The target was a bacterial secretion system C-terminal sorting domain-containing protein.

Target sequence: MKTKALFFLVVLLTLTFEFSAQNTHYIYVSDAGGFTSQPWQILRYDLDGTNPQVYISNQDFVANGVGWPQDILFLEDQNVVLISCLVGNKITKHDADSGAYIDDFATIPGGPTRMKIGTDDLIYVLQWSATNNKVLRFQQDGTALGEYTDVGVARSIGMDWDNAGNMYISSYSGSYVQKFDTNGMFMEEFINTELAGPTNIMFEGNGNLLALNWSGNNVKRFDASGNFLGTFTTSITQPEGITVHPVNDNYLIGNGGNGSVDMFQSDGTFVESTIPSGSGGLMQPNAVVIRDATLSTESFIKPKVFVTPTFGSEFKLNTTETQFLDSLELYNTQGEKVASLPLDVTIWNADRLSEGLYILTATKGDSKFSQKIIVQK

Starting minibinder sequence: DENEEVTLKEMHDRIEEVYEEYGLTQIQYFTLIYILSRKKSRGKLTKKQFKDELSFKLTLFKNGIDPIKFD

Predicted complex (target, then binder):
């Protein structure tokens, strides 16, 4: 069971997650509520914008002495989520599946806004303050690494990187975007026209930059040199949150003035309010973040072992896992069903099957699980 | 000219000065930032209007009144 066996296990696990990927994406929205007034919350929706759930409640914010949530950053390897909270100057850490508070990740003296993971796997945090406003870096375990940028960007809300690793930071009140090199050293004021209170910024796949003008009530597009290319849309009010839809590549943008999350094609054409105004109690969308929960081992569609060993001609059923299944079926590599395993036995014998690789498929309701077995006699 | 529109930078810089001068709480500071930024986003806000709105909001704070109720 050497290099080839490990390769097959990785491919099988990937295949299992691919079968369920479309049903496990969720949209998370930080709801700024009344900004400095309750209520505050993080809402979760299905990818189509339906089925609103309170992921992190107002009571949770109040109990932790924080409010006005800004950004949502999943740390999938730890199965946690970070919430930057401008009221209280903290980043709080929660269980990624339940939203349950774990502890404080960090206190951010200048007031945290955006959080992003760089290609170095470090967490980069913007600070709002007029005077304490350099970008901070952290290891994902919370270890503070100090200031990244050599000069600060006052009232900064948005950041992104180009493909070369240069960092760009928007100043809301300054109405500009500044560029920093790969070492965090200031290079230039990249954009200082066509902006009116920019919040989030986002590089597109072709190297263009979108800037969300919260004060100006529009989204504008610039080329890789910072030249204005045109208005993306004016059919948005007080925009801040933006993300790319994982299936259709459209943009989801929070409409702060409407209390909705709206979808636009990349040419700026309005498609729909994917999250309708007020859905789930949404008042003020701030961050809009999509999570692919199929990458979490804490997902309740998790890899299970239904038989042991996975190699041989006689297989012991794990009755703890199998007793609640609707079916347990075996397929060959051509996708043909070759057996149905009885759910009421502890031992199943594959003597009637040819030697080779088979896929064991367990079904419970709409959920499917797969386990690879090798018949060897 | 007081009839000129106040910029976001002028507004936020002045609110920062008031924050320090009056010893405002963080919540009071962010309340000023939000209310006045929203008012500017929804229409023109002259330097005179900004000064008057800021003075009014500070008076509300002195009397324990939440200015968000008026916006």
């Amino acid at each position: 069971m050497k290099t080839k066996a490990l390769f097959f296990l990785v491919v099988l696990l990937t295949l299992t997650f691919e079968f369920s990927a479309q049903n496990t994406h969720y949209i998370y929205v930080s709801d700024a509520g009344g900004f400095t007034s309750q209520p505050w919350q993080i809402l979760r929706y299905d990818l189509d914008g339906t089925n609103p759930q309170v992921y992190i409640s107002n009571q949770d914010f109040v109990a932790n002495g924080v409010g006005w949530p800004q950004d949502i950053l999943f740390l999938e390897d730890q199965n946690v989520v970070l919430i930057s909270c401008l009221v209280g100057n903290k980043i709080t850490k929660h269980d990624a599946d339940s939203g349950a508070y774990i502890d404080d990740f960090a206190t951010i003296p200048g007031g945290p806004t955006r959080m992003k993971i760089g290609t170095d796997d470090l967490i980069y945090v913007l600070q709002w303050s007029a005077t304490n406003n350099k970008v901070l870096r952290f290891q994902q375990d919370g270890t503070a690494l100090g200031e990244y940028t050599d000069v600060g960007v006052a009232r900064s809300i948005g950041m992104d990187w180009d493909n070369a690793g240069n960092m760009y930071i928007s100043s809301y009140s300054g109405s500009y975007v500044q560029k920093f090199d790969t070492n965090g050293m200031f290079m230039e004021e990249f954009i200082n026209t066509e902006l009116a209170g920019p919040t989030n910024i986002m590089f597109e796949g072709n190297g263009n930059l979108l800037a969300l003008n919260w004060s100006g009530n529009n989204v504008k597009r610039f080329d890789a040199s910072g030249n204005f290319l045109g208005t993306f849309t004016t059919s948005i009010t007080q925009p801040e949150g933006i993300t790319v839809h994982p299936v259709n590549d459209n943009y989801l943008i929070g409409n702060g003035g409407n209390g909705s999350v709206d979808m636009f094609q990349s040419d700026g054409t309005f498609v729909e309010s994917t999250i309708p105004s007020g859905s789930g109690g949404l008042m003020q969308p701030n961050a809009v973040v999509i999570r692919d929960a199929t990458l979490s081992t804490e997902s309740f569609i998790k890899p299970k072992v239904f038989v042991t060993p996975t190699f041989g001609s006689e297989f012991k059923l794990n009755t703890t896992e199998t007793q609640f299944l609707d079916s347990l079926e075996l397929y060959n590599t051509q996708g043909e069903k070759v057996a149905s395993l009885p759910l009421d036995v502890t031992i199943w014998n594959a003597d009637r099957l040819s030697e080779g690789l088979y896929i064991l498929t367990a079904t419970k309701g709409d959920s499917k699980f797969s386990q690879k077995i090798i018949v060897q006699k | 000219d007081e009839n000129e529109e106040v910029t976001l930078k002028e507004m936020h810089d002045r609110i920062e000065e008031v924050y320090e001068e009056y010893g405002l709480t963080q919540i009071q500071y962010f309340t000023l930032i939000y209310i006045l930024s929203r008012k500017k986003s929804r229409g023109k806000l002259t330097k005179k209007q900004f000064k008057d709105e800021l003075s009014f909001k500070l008076t509300l704070f002195k009397n324990g009144i939440d200015p968000i109720k008026f916006d």

All structures and binding effects reported here were computed, not measured, and remain predictions however plausible they seem.

## Round 1: F61->I

Binder F61, in helix 3, had no stable contact with the target. On changing it to isoleucine, predicted binding improved, and the variant became the current lead. I61 made no stable contact either, so the contacts did not explain the gain. An effect on the binder's own packing was one possibility.

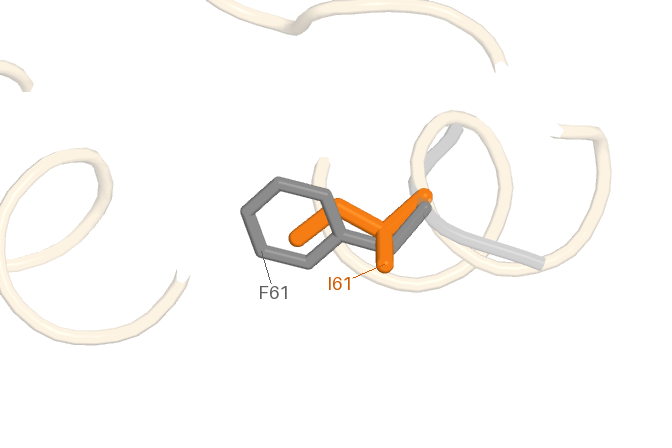
F61->I is shown with no target residue near enough to draw; in the close-ups, the old side chain is gray, the new one orange and target residues blue. Only one of the repeated predictions is pictured each time, with dashes for its possible hydrogen bonds; the text counts only contacts that most of the models share.

## Round 2: H12->L

Binder H12, in helix 1, packed against target W128, R155, Y172 and S173, and made a backbone hydrogen bond with R155. Judged against the current lead, H12->L conferred improved predicted binding and was kept. L12 retained all these contacts. Binder Q26 and F30 also gained packing against target V87, and binder S37 formed a hydrogen bond to target Y172. Leucine probably suited this partly aromatic patch because it offered nonpolar surface without burying histidine's polar nitrogens.

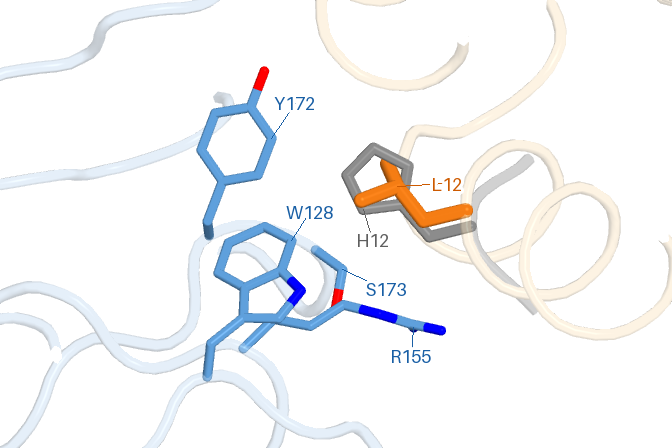
H12->L is shown with target W128, R155, Y172 and S173.

## Round 3: E16->D

Binder E16, in helix 1, formed a salt bridge with target R155. Variant E16->D was predicted to enhance affinity and became the current lead. D16 kept the salt bridge, although binder Y29 lost its hydrogen bond to target W128. The shorter side chain may have held the same charge in place with less loss of flexibility, but the contacts alone showed no advantage.

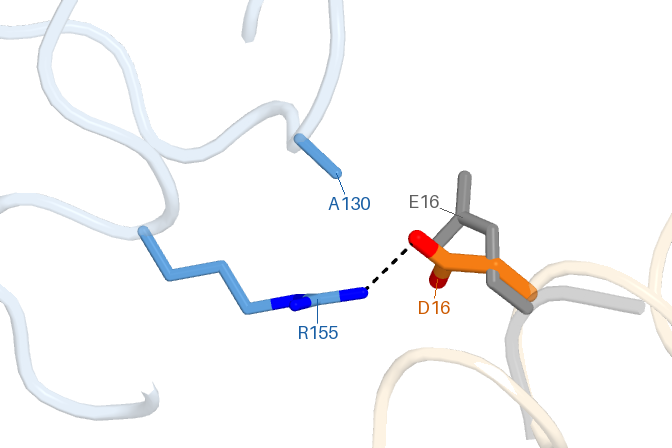
E16->D is shown with target A130 and R155.

## Round 4: K69->L

Binder K69 lay in a loop, without lasting target contact. When K69->L was introduced, the computed verdict was essentially no change in binding, and the current lead stood. L69 did not engage the target either, which probably explained why exchanging a charged side chain for a nonpolar one mattered so little.

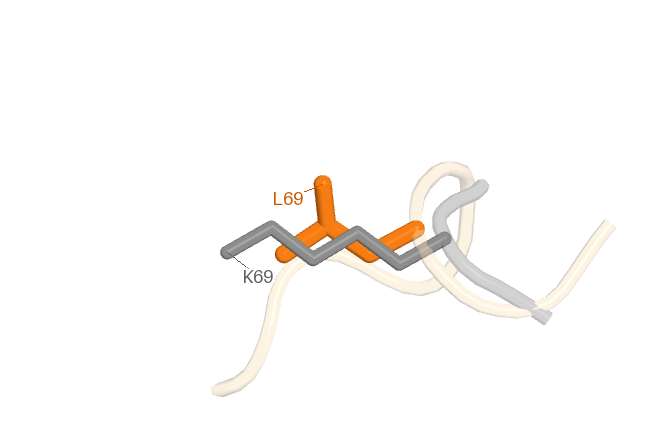
K69->L is shown with no target residue within drawing distance.

## Round 5: K44->P

Binder K44, another loop residue, had no stable target contact. With proline in its place, predicted binding suffered severely, and the change was dropped. P44 also stayed off the target, but packing was lost between binder L12 and target W128, and between binder S37 and target W214. Proline restricts the backbone, so it may have reshaped the loop following helix 2 and shifted the binding helices.

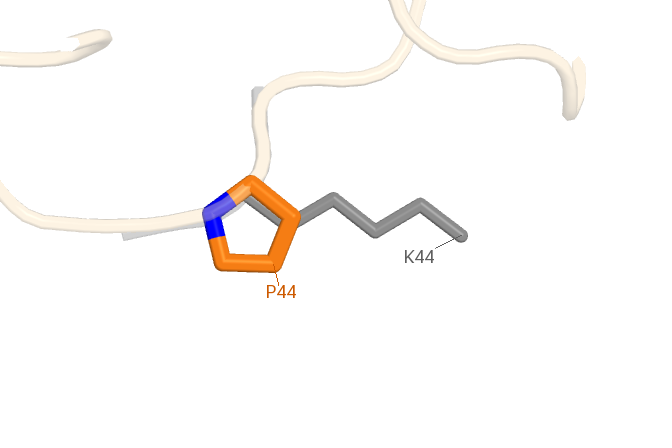
K44->P is shown without target residues, none being close by.

## Round 6: I68->M

Binder I68, in a loop, only grazed target G34 and S37. Compared with the current lead, I68->M conferred no appreciable change in predicted binding and was not adopted. M68 made no persistent target contact, suggesting that the original light touch had contributed little.

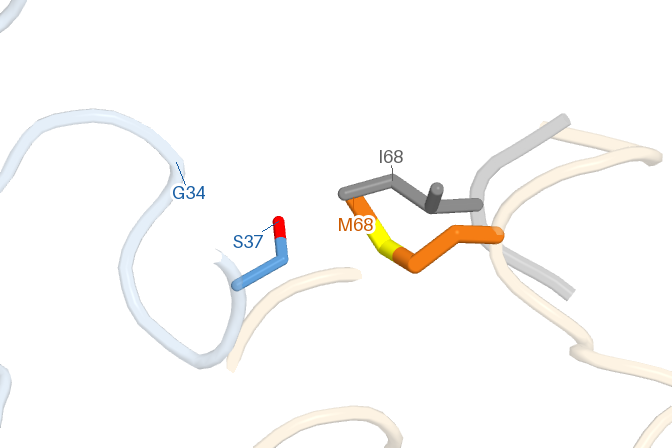
I68->M is shown with target G34 and S37.

## Round 7: F30->L

Binder F30, in helix 2, packed against target T36, W68, L86 and W128. Variant F30->L was predicted to lower affinity sharply and was discarded. L30 touched target L86 and V87 but no longer reached T36 or either tryptophan. Nonpolar character alone was apparently insufficient, and the site seemed to need the breadth of an aromatic ring.

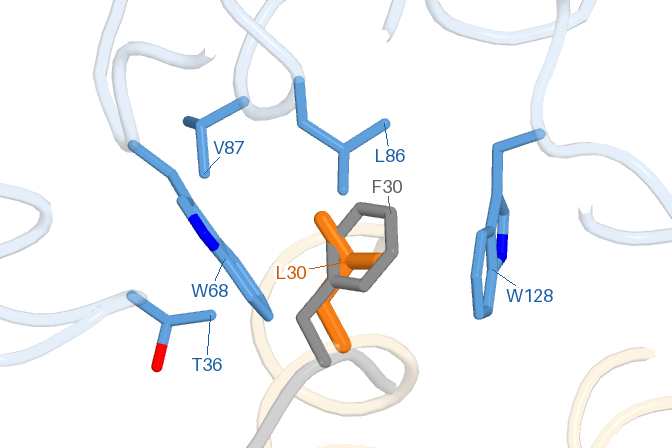
F30->L is shown with target T36, W68, L86, V87 and W128.

## Round 8: Y22->K

Binder Y22, in helix 1, made no sustained contact with the target. Once Y22->K was introduced, the computed verdict for binding was improvement, and the variant became the current lead. K22 stayed off the target too, but contacts shifted elsewhere. Binder L8 gained packing against target S215, K9 against target S173, and F30 against target F35, while binder F30 and T31 lost their respective packing and hydrogen bond with target T36. The benefit was presumably indirect, perhaps from a small adjustment in how the helices sat.

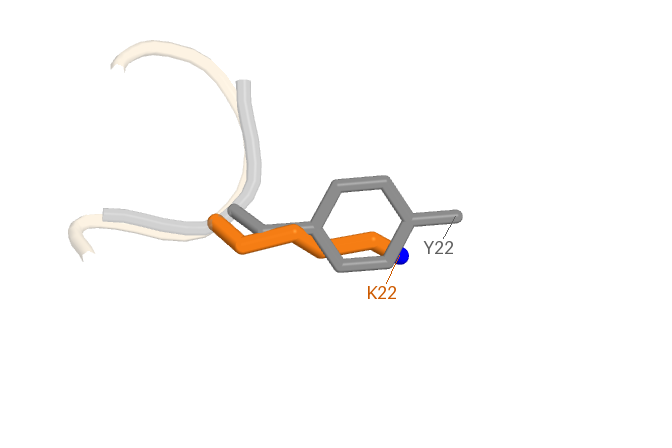
Y22->K is shown with no target residue in drawing range.

## Round 9: L8->Y

Binder L8, in helix 1, packed against target Y172, S173 and S215. With tyrosine there, predicted binding suffered greatly, and the current lead was retained. The variant could not be placed on the target with confidence, so no contacts could be assigned to Y8. The larger ring may have overcrowded the site, though this remained conjecture.

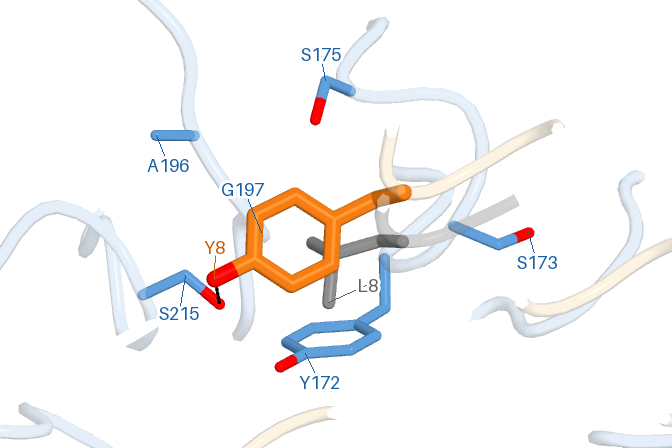
L8->Y is shown with target Y172, S173, S175, A196, G197 and S215.

## Round 10: Q26->R

Binder Q26, in helix 2, hydrogen-bonded to target N89 and the backbone of L86 and G88, and packed against V87. Relative to the current lead, Q26->R conferred greatly diminished predicted binding and was rejected. Of those contacts, R26 kept only the bond to N89. Binder T31 regained its hydrogen bond to target T36, but binder F30 and T31 lost packing against target F35, as did binder Y34 against target W68. Glutamine's amide both donates and accepts hydrogen bonds, and probably fitted this backbone in a way the longer, donor-only arginine could not.

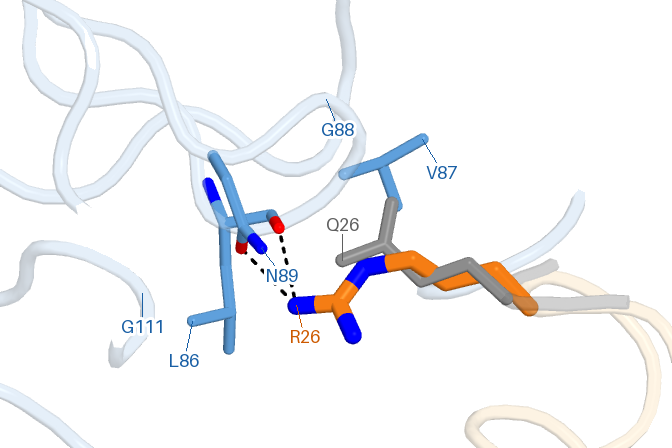
Q26->R is shown with target L86, V87, G88, N89 and G111.

## Round 11: F30->K

Binder F30 now packed against target F35, W68, L86, V87 and W128. Variant F30->K was predicted to be strongly affinity-lowering and was not carried forward. K30 hydrogen-bonded to target N89 and the L86 backbone, but kept packing only against W128. Binder Y29 gained contacts with target W128 and R155, and binder T31 with target T36. Meanwhile, binder L8 lost packing against target S173 and S215, and binder K9 lost its backbone bond to S173. As with leucine, the likely cause was the missing aromatic ring, for which new polar contacts did not compensate.

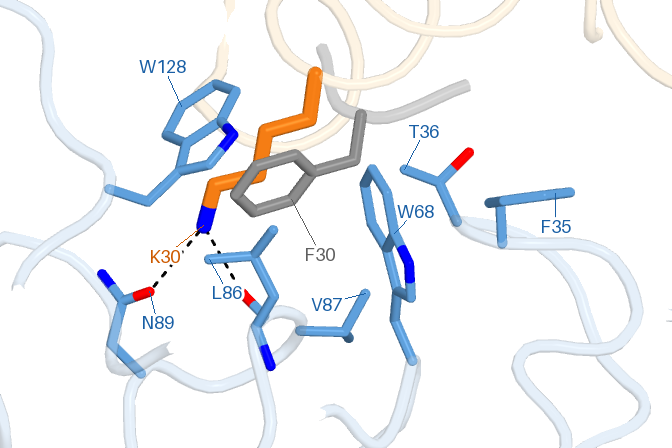
F30->K is shown with target F35, T36, W68, L86, V87, N89 and W128.

## Round 12: Y34->P

Binder Y34, in helix 2, packed against target F35 and W68 and hydrogen-bonded to the G33 backbone. When Y34->P was introduced, the computed verdict for binding was impairment, and the current lead stood. P34 kept the packing but lost the hydrogen bond. Binder I27 and R38 gained packing against target W40 and F35, respectively, whereas binder F30 and T31 lost target F35, and binder S41 lost target Q238. Either the missing hydroxyl or proline's distortion of the helix could have been responsible.

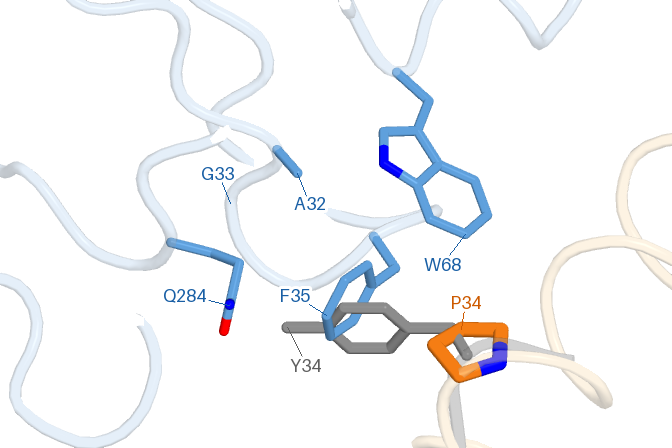
Y34->P is shown with target A32, G33, F35, W68 and Q284.

## Round 13: R38->E

Binder R38, in helix 2, packed against target W214. With glutamate substituted, predicted binding suffered, and the change was dropped. E38 hydrogen-bonded to target Q238 but gave up W214. Packing also disappeared between binder L8 and target S215, and between binder F30 and T31 and target F35. Arginine's long, positively charged side chain probably suited the tryptophan ring better than a carboxylate did.

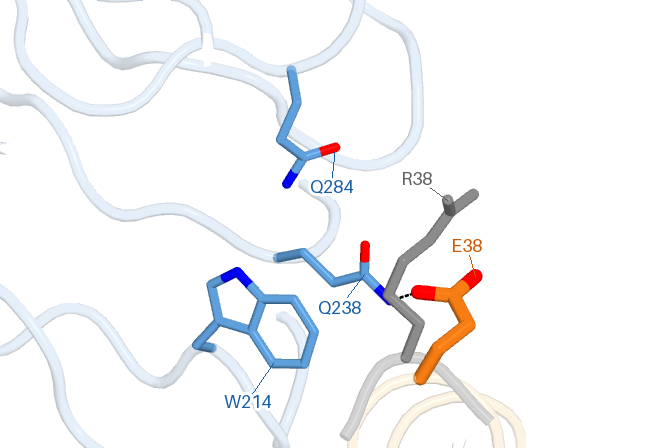
R38->E is shown with target W214, Q238 and Q284.

## Final design and target preferences

The best design carried H12->L/E16->D/Y22->K/F61->I. It was predicted to bind far better than the starting design, with a confidently modelled interface.

Final sequence: DENEEVTLKEMLDRIDEVYEEKGLTQIQYFTLIYILSRKKSRGKLTKKQFKDELSFKLTLIKNGIDPIKFD

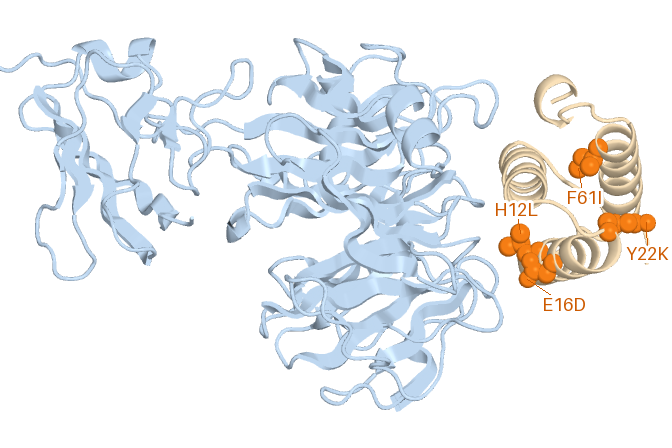
The final complex is shown with the target pale blue, the binder pale orange and side chains differing from the start as orange spheres.

The predictions favored an interface carried by binder helices 1 and 2. In helix 1, they favored leucine at positions 8 and 12, against the target surface around Y172 and S173, and an acidic residue facing target R155, with aspartate preferred at 16. In helix 2, they favored glutamine at 26 for the target's L86 to N89 segment, phenylalanine at 30 between target W68 and W128, tyrosine at 34 beside target G33 and F35, and arginine at 38 against target W214. Binder D13, salt-bridged to target R155, and S41, hydrogen-bonded to target W214, S215 and N217, also contributed contacts but were never varied.

The predictions disfavored tyrosine at binder position 8, arginine at 26, loss of the ring at 30, glutamate at 38, and proline at 34 or 44. They were indifferent to the changes tried at 68 and 69, but favored lysine at 22 and isoleucine at 61, so positions without direct target contact still mattered.